# Minibinder design against a Fusobacterium ascorbate-specific PTS system EIIA component

Target, the ascorbate-specific PTS system EIIA component from Fusobacterium (possibly a single domain of it): MLEKDIRSKVNIIDSIENWEKAIKLAAKPLLLDNSVTENYVRAMVNNVRKFGAYIVINDTIALAHSRPEDGVMRNCLSLLKINEGVVFDENLGDKVYLIFVLGAVSNRSHIDILLKLMEIIDNHDMVQRLIDATSIATLIEILQEVI

Starting binder: MYSAIIFFKTKEGDLLIYIYKAKSDDLEEAKKEVKEFVKKKRPKDFDYVMLVFRKEKDGKFYEVETIDFKPEDLV

Predicted complex (target, then binder):
Amino acid sequence: MLEKDIRSKVNIIDSIENWEKAIKLAAKPLLLDNSVTENYVRAMVNNVRKFGAYIVINDTIALAHSRPEDGVMRNCLSLLKINEGVVFDENLGDKVYLIFVLGAVSNRSHIDILLKLMEIIDNHDMVQRLIDATSIATLIEILQEVI
Amino acid sequence: MYSAIIFFKTKEGDLLIYIYKAKSDDLEEAKKEVKEFVKKKRPKDFDYVMLVFRKEKDGKFYEVETIDFKPEDLV
Repeated sequence: MLEKDIRSKVNIIDSIENWEKAIKLAAKPLLLDNSVTENYVRAMVNNVRKFGAYIVINDTIALAHSRPEDGVMRNCLSLLKINEGVVFDENLGDKVYLIFVLGAVSNRSHIDILLKLMEIIDNHDMVQRLIDATSIATLIEILQEVI
Repeated sequence: MYSAIIFFKTKEGDLLIYIYKAKSDDLEEAKKEVKEFVKKKRPKDFDYVMLVFRKEKDGKFYEVETIDFKPEDLV
């Protein structure tokens, strides 16, 4: 849940150089409030290097995560919207526009957060509204319809 | 509609999470779809996988069933 300082956890940028920088930027609010550690951010990047773009779901959304022991201090979620998108798998060429960073302290917490996120991810209209949003305030309003 | 949250744990302790939306409205057919997806996506060294099935009703998602298994269960 993003209830506390939601504006610092939701960000928009126009473009970014590559997927690694995108994950790091998406995670930055969670680093700044100590929800996750530097090791957690490194682990998320390393997972994509090791296992490929497994975090890309529905072609336009990535869900960056790692195991709790890599450095989750509390359950947390951030969203980075990239207006021009970023490519995670150059062979597919599909652009990711929405990067969620998920930190969960347990498997049950992962399930609980993901159950809520799937109400957004599986809703084509909501995903399109997120992609089309031009302000952080609009992104927050859409997310708050579910979360 | 059914969907699954898929948690892979590797022997090295890595955690990979996938989400799969089933095409079938029948739970047993959705389980078959998800198991085939798991066979295609599994890490080479996975130690175990947990599947958390959920159903959509009136725009809300409800947890329905959790299944877990080891590589030897995937015949």

No binding was measured, and all structures and outcomes described here came from computational prediction.

## The binder's first two strands and their connecting loop

Round 1 introduced E12R, worth a look because it was predicted to impair binding to the target. In the starting binder, loop residue E12 formed a salt bridge with target K50 and a backbone hydrogen bond to target R67. The variant had no reliable bound pose, so its contacts could not be read. A positive charge placed near these basic target residues was probably repelled. The change was dropped.

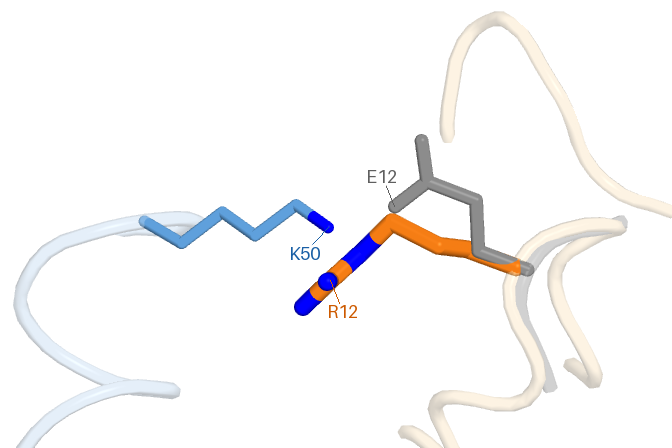
E12R overlaid on the parent's pose near target K50, with the old side chain in gray, the new one in orange and target residues in blue. Here and below, any dashes link polar atoms that lie close in one sampled model; only those that persist from model to model count as bonds in the text.

In round 2, I5R made predicted binding weaker. Binder I5, on the first strand, had rested against L114 and L115 of a target helix. With arginine, the model again could not place the binder with confidence. Burying a charged group against leucines is costly, which plausibly explained the result, and the parent sequence stayed as it was.

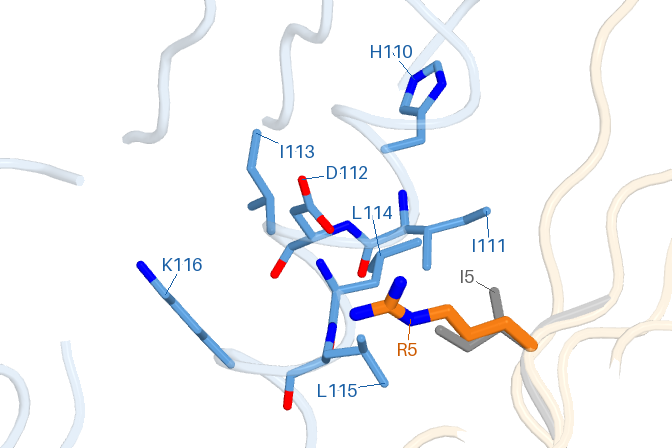
I5R overlaid on the parent's pose beside target residues H110 to K116.

## The outer edges of the contact surface

With F61R, in round 3, the binder was expected to bind the target much as before. On the fourth strand, F61 had lain against target E119 and D122. Arginine stayed against E119 and formed a salt bridge with it, but no longer reached D122. The charge pairing may have only made up for the lost ring, and the change was not kept.

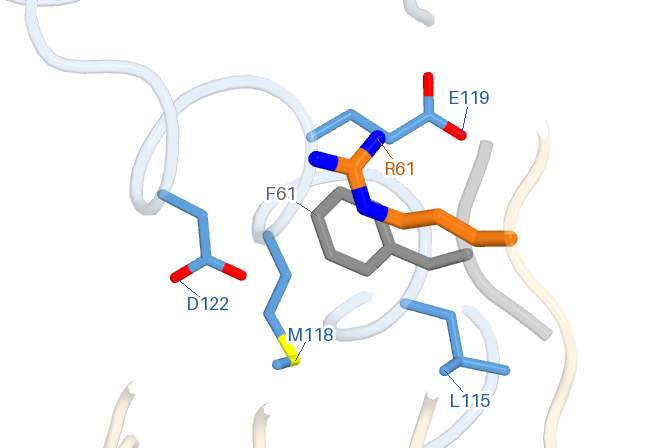
F61R with target L115, M118, E119 and D122.

Predicted affinity following L16F in round 4, with the parent sequence as reference, was maintained. At this second-strand position, leucine and phenylalanine both contacted the target's aromatic F51 and Y54. Nearby, however, binder G13 and I17 lost their backbone hydrogen bonds to target R67 and H65, and binder L15 came away from R67. The larger ring seemed to disturb the strand without finding a new partner, though at no evident cost here. Leucine stayed.

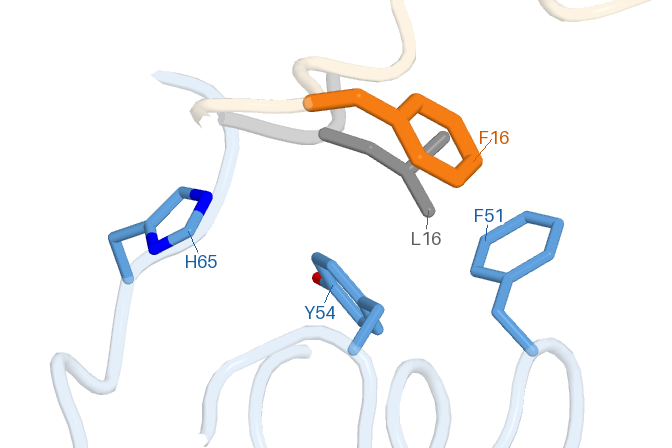
L16F with target F51, Y54 and H65.

## The target helix around L115

Round 5 introduced R54Q, worth a look because it was predicted to improve binding by a large margin. Binder R54, on the third strand, had touched target L115 and M118, hydrogen-bonded to the L115 backbone and formed a salt bridge with D122. Glutamine kept only the side-chain contact with L115. Elsewhere, binder K21 took over the salt bridge to D122, and binder M50 settled against target N107.

The contacts at position 54 alone did not explain the gain. One reading is that a long, charged side chain fitted poorly over this nonpolar patch, and that removing it let the surrounding residues sit better. R54Q entered the parent sequence.

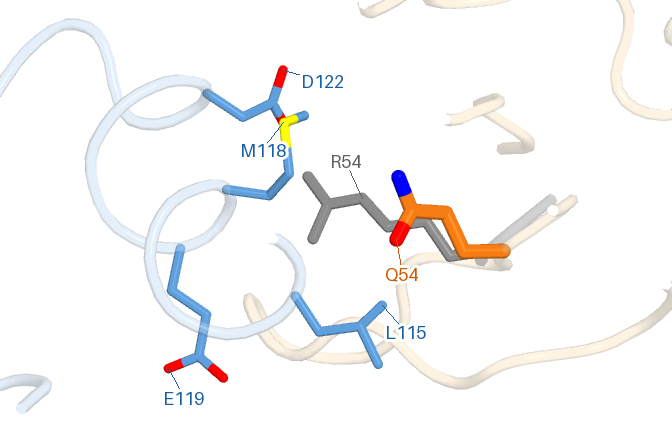
R54Q with target L115, M118, E119 and D122.

In round 6, Q54I made predicted binding stronger. Isoleucine touched target L115 just as glutamine had, while binder I17 lost its contact with target L114. The benefit therefore probably lay in the character of the side chain: isoleucine presents only hydrocarbon to the leucine, and its branched shape favors a β-strand. I54 was carried forward.

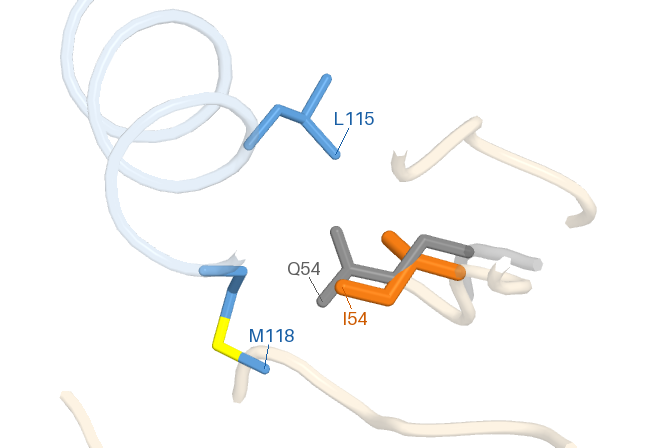
Q54I with target L115 and M118.

With I5F, in round 7, the binder was expected to bind the target more avidly. By then I5 touched only target L114. Phenylalanine reached I111, L114, L115 and M118, which line one face of the helix, and binder F7 also gained contact with L114. A nonpolar side chain that fitted this face more fully was the likely source of the improvement. F5 joined I54 in the parent sequence.

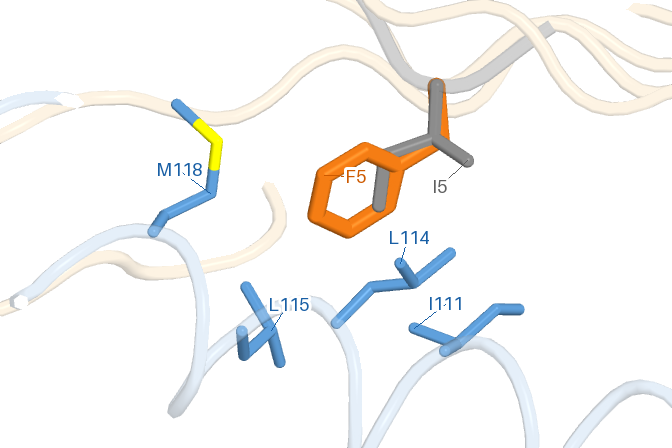
I5F with target I111, L114, L115 and M118.

Modelled affinity following Y62E in round 8 held at the level of the parent sequence. Binder Y62, on the fourth strand, only grazed target L115, and glutamate did the same. The position seemed too peripheral for even a new charge to matter, and tyrosine was retained.

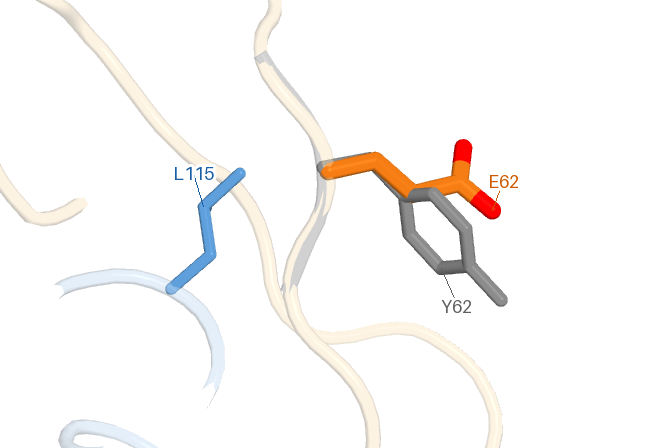
Y62E with target L115.

## The binder's second and third strands and nearby loops

Round 9 introduced M50E, worth a look because it left predicted binding essentially unmoved. Binder M50, on the third strand, had leaned on target N107, and glutamate formed a hydrogen bond to that residue instead. An asparagine can accept either kind of neighbor, and the two interactions appeared to be of similar value. The change was set aside.

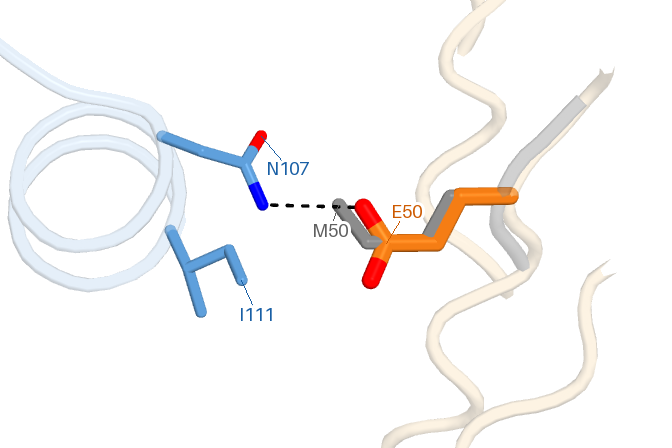
M50E with target N107 and I111.

In round 10, L16F, now made in the parent sequence carrying I5F/R54I, made predicted binding weaker. The ring again met target F51 and Y54, as leucine did. Binder T10 lost its contact with F51, and binder D14 lost its salt bridge to target K50. A new salt bridge from binder K9 to target E69 did not compensate, nor did the separation of binder E63 from the like-charged target D112.

As in round 4, the extra bulk seemed to displace neighboring residues, although the contacts did not make clear why it was tolerated only in the earlier background. L16 was kept.

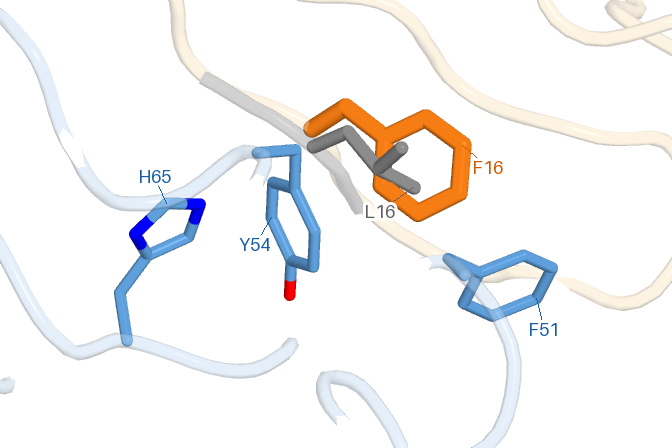
L16F with target F51, Y54 and H65.

With Y20F, in round 11, the binder was expected to bind just as before. Neither residue at this second-strand position made lasting contact with the target, so the missing hydroxyl presumably had no interface role. The parent sequence was unchanged.

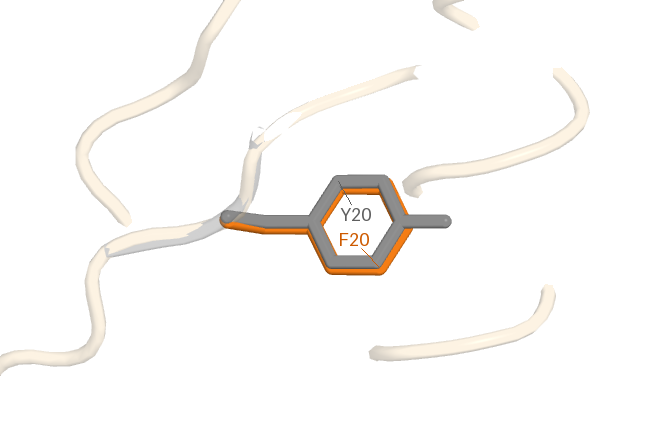
Y20F, with no target residue near enough to be drawn.

Computed affinity following I54V in round 12 stayed about level with that of the parent sequence. Binder I54 by then reached target M118 as well as L115, whereas the shorter valine touched only L115. This suggested that a compact, branched, nonpolar residue against L115 mattered more than the extra reach. Isoleucine remained.

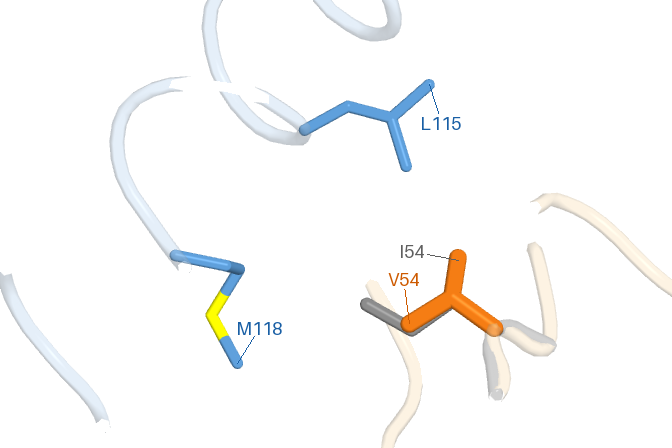
I54V with target L115 and M118.

Round 13 introduced R42K, worth a look because it did not move predicted binding. Binder R42 sat in a loop with no persistent target contact, and lysine made none either. The change preserved the charge at a position the target hardly encountered, and it was not adopted.

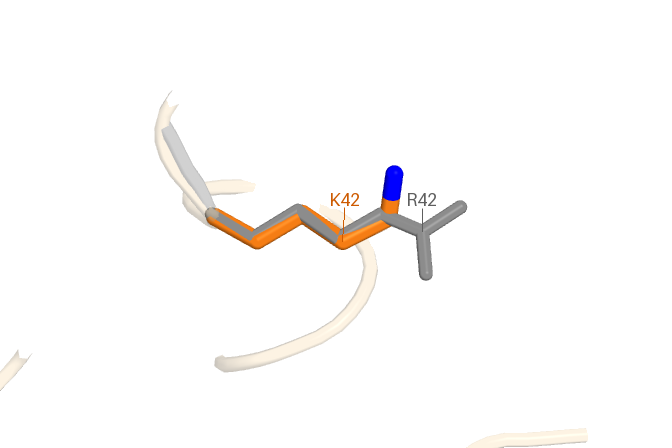
R42K, with no target residue near enough to be drawn.

In round 14, L16W made predicted binding weaker. Tryptophan contacted the same target residues as leucine, F51 and Y54. Binder L15 gained a backbone hydrogen bond and packing with target H65, but T10 parted from target F51, G13 lost its backbone hydrogen bond to target R67, and I17 left target H110. Every aromatic replacement here had rearranged the neighboring contacts, suggesting that leucine already filled the available space. The change was discarded.

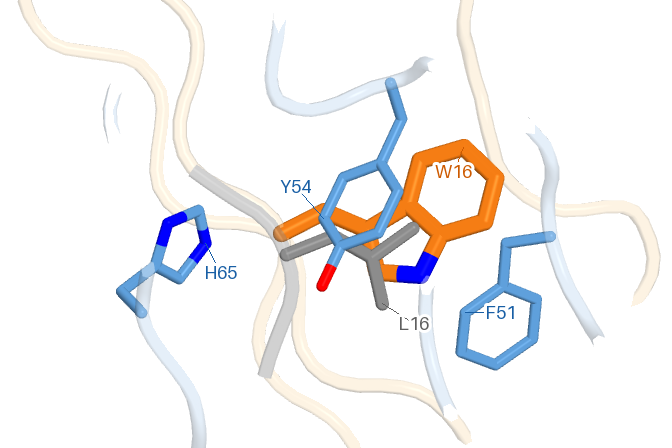
L16W with target F51, Y54 and H65.

With Y18F, in round 15, the binder was expected to hold the target about as well as before. Both rings at this second-strand position lay against target Y54. The contact apparently relied on the ring and not on the hydroxyl, and Y18 stayed.

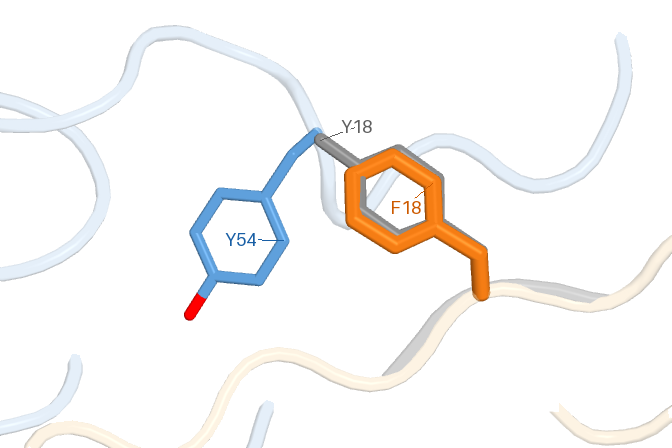
Y18F with target Y54.

Predicted affinity following E12Y in round 16 was maintained relative to the parent sequence. Tyrosine gave up the salt bridge to target K50 but kept the backbone hydrogen bond to target R67. That salt bridge was thus dispensable in this background, perhaps because binder D14 also paired with K50 in the parent sequence. The result supported the idea that E12R had suffered more from its positive charge than from the loss of glutamate. E12 was retained.

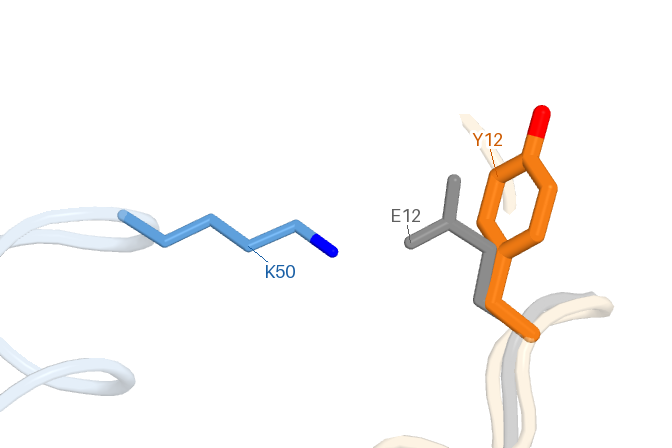
E12Y with target K50.

## The target helix from I111 to D122

Round 17 brought back F61R, worth a look because in the current parent sequence it was predicted to impair binding. Binder F61 now lay against target M118 as well as E119 and D122. Arginine touched M118 and E119 and formed a salt bridge with D122, but binder I54 lost its contact with M118. Binder K60 also moved away from the like-charged target K116, without rescuing the variant.

In round 3, F61 had not been touching M118 and the same change was neutral. The ring had plausibly since become part of a nonpolar cluster around that methionine, making it harder to replace. F61 was kept.

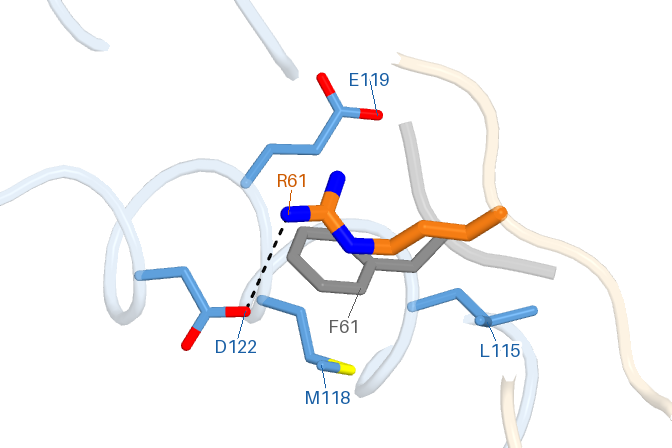
F61R with target L115, M118, E119 and D122.

In round 18, F5L made predicted binding no different. Leucine kept the contacts with target I111 and L114 and gave up those with L115 and M118, while binder I17 regained L114. An aromatic ring was therefore not essential. Phenylalanine and leucine both reached I111, which isoleucine had not, and this may have been the useful feature. F5 stayed.

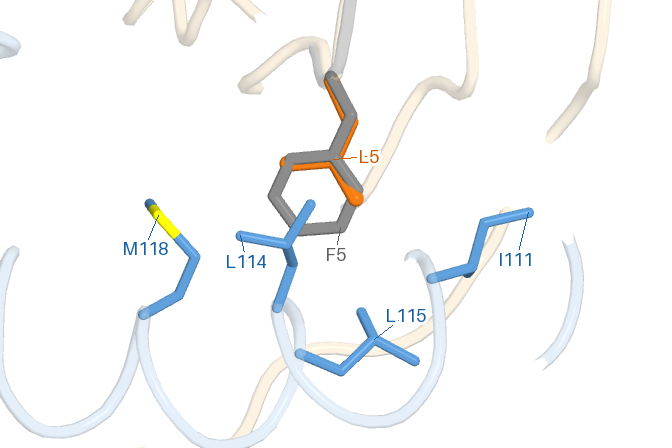
F5L with target I111, L114, L115 and M118.

## The interface as a whole

The best design was the parent sequence established in round 7, which carried I5F/R54I. It had a confidently modelled interface and was predicted to bind far better than the starting binder.

Final binder: MYSAFIFFKTKEGDLLIYIYKAKSDDLEEAKKEVKEFVKKKRPKDFDYVMLVFIKEKDGKFYEVETIDFKPEDLV

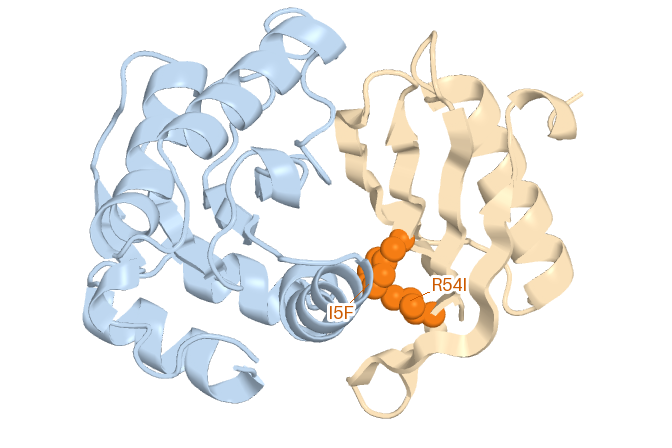
The final complex, with the target in pale blue, the binder in pale orange and the side chains changed by I5F/R54I as orange spheres.

Above all, the predictions favored nonpolar side chains against the target's helical face of I111, L114, L115 and M118. Binder position 5 did well with phenylalanine or leucine, and position 54 with isoleucine or valine. Arginine was unfavorable at both, even where it made a salt bridge and a hydrogen bond. Binder F7, I19 and V52 completed this surface but were never varied. Phenylalanine was preferred to arginine at position 61 in the later background, where it reached M118.

On the other side of the interface, the modelled binder used backbone hydrogen bonds from E12 and G13 to target R67, and from I17 to target H65. Target F51 and Y54 were best met by leucine at binder position 16, since larger aromatics were neutral at best and shifted the surrounding contacts. Either tyrosine or phenylalanine served at position 18. Position 12 accepted glutamate or tyrosine, while a positive charge there, near target K50 and R67, was disfavored.

Salt bridges ringed the final model, including binder D14 to target K50, K21 to D122, K60 to E119 and E63 to R108, though none of these binder residues was varied. The changes tried at binder positions 20, 42, 50 and 62 made little predicted difference. Overall, the predictions favored a well-fitted hydrophobic center, an undisturbed second strand, and charges kept to the rim.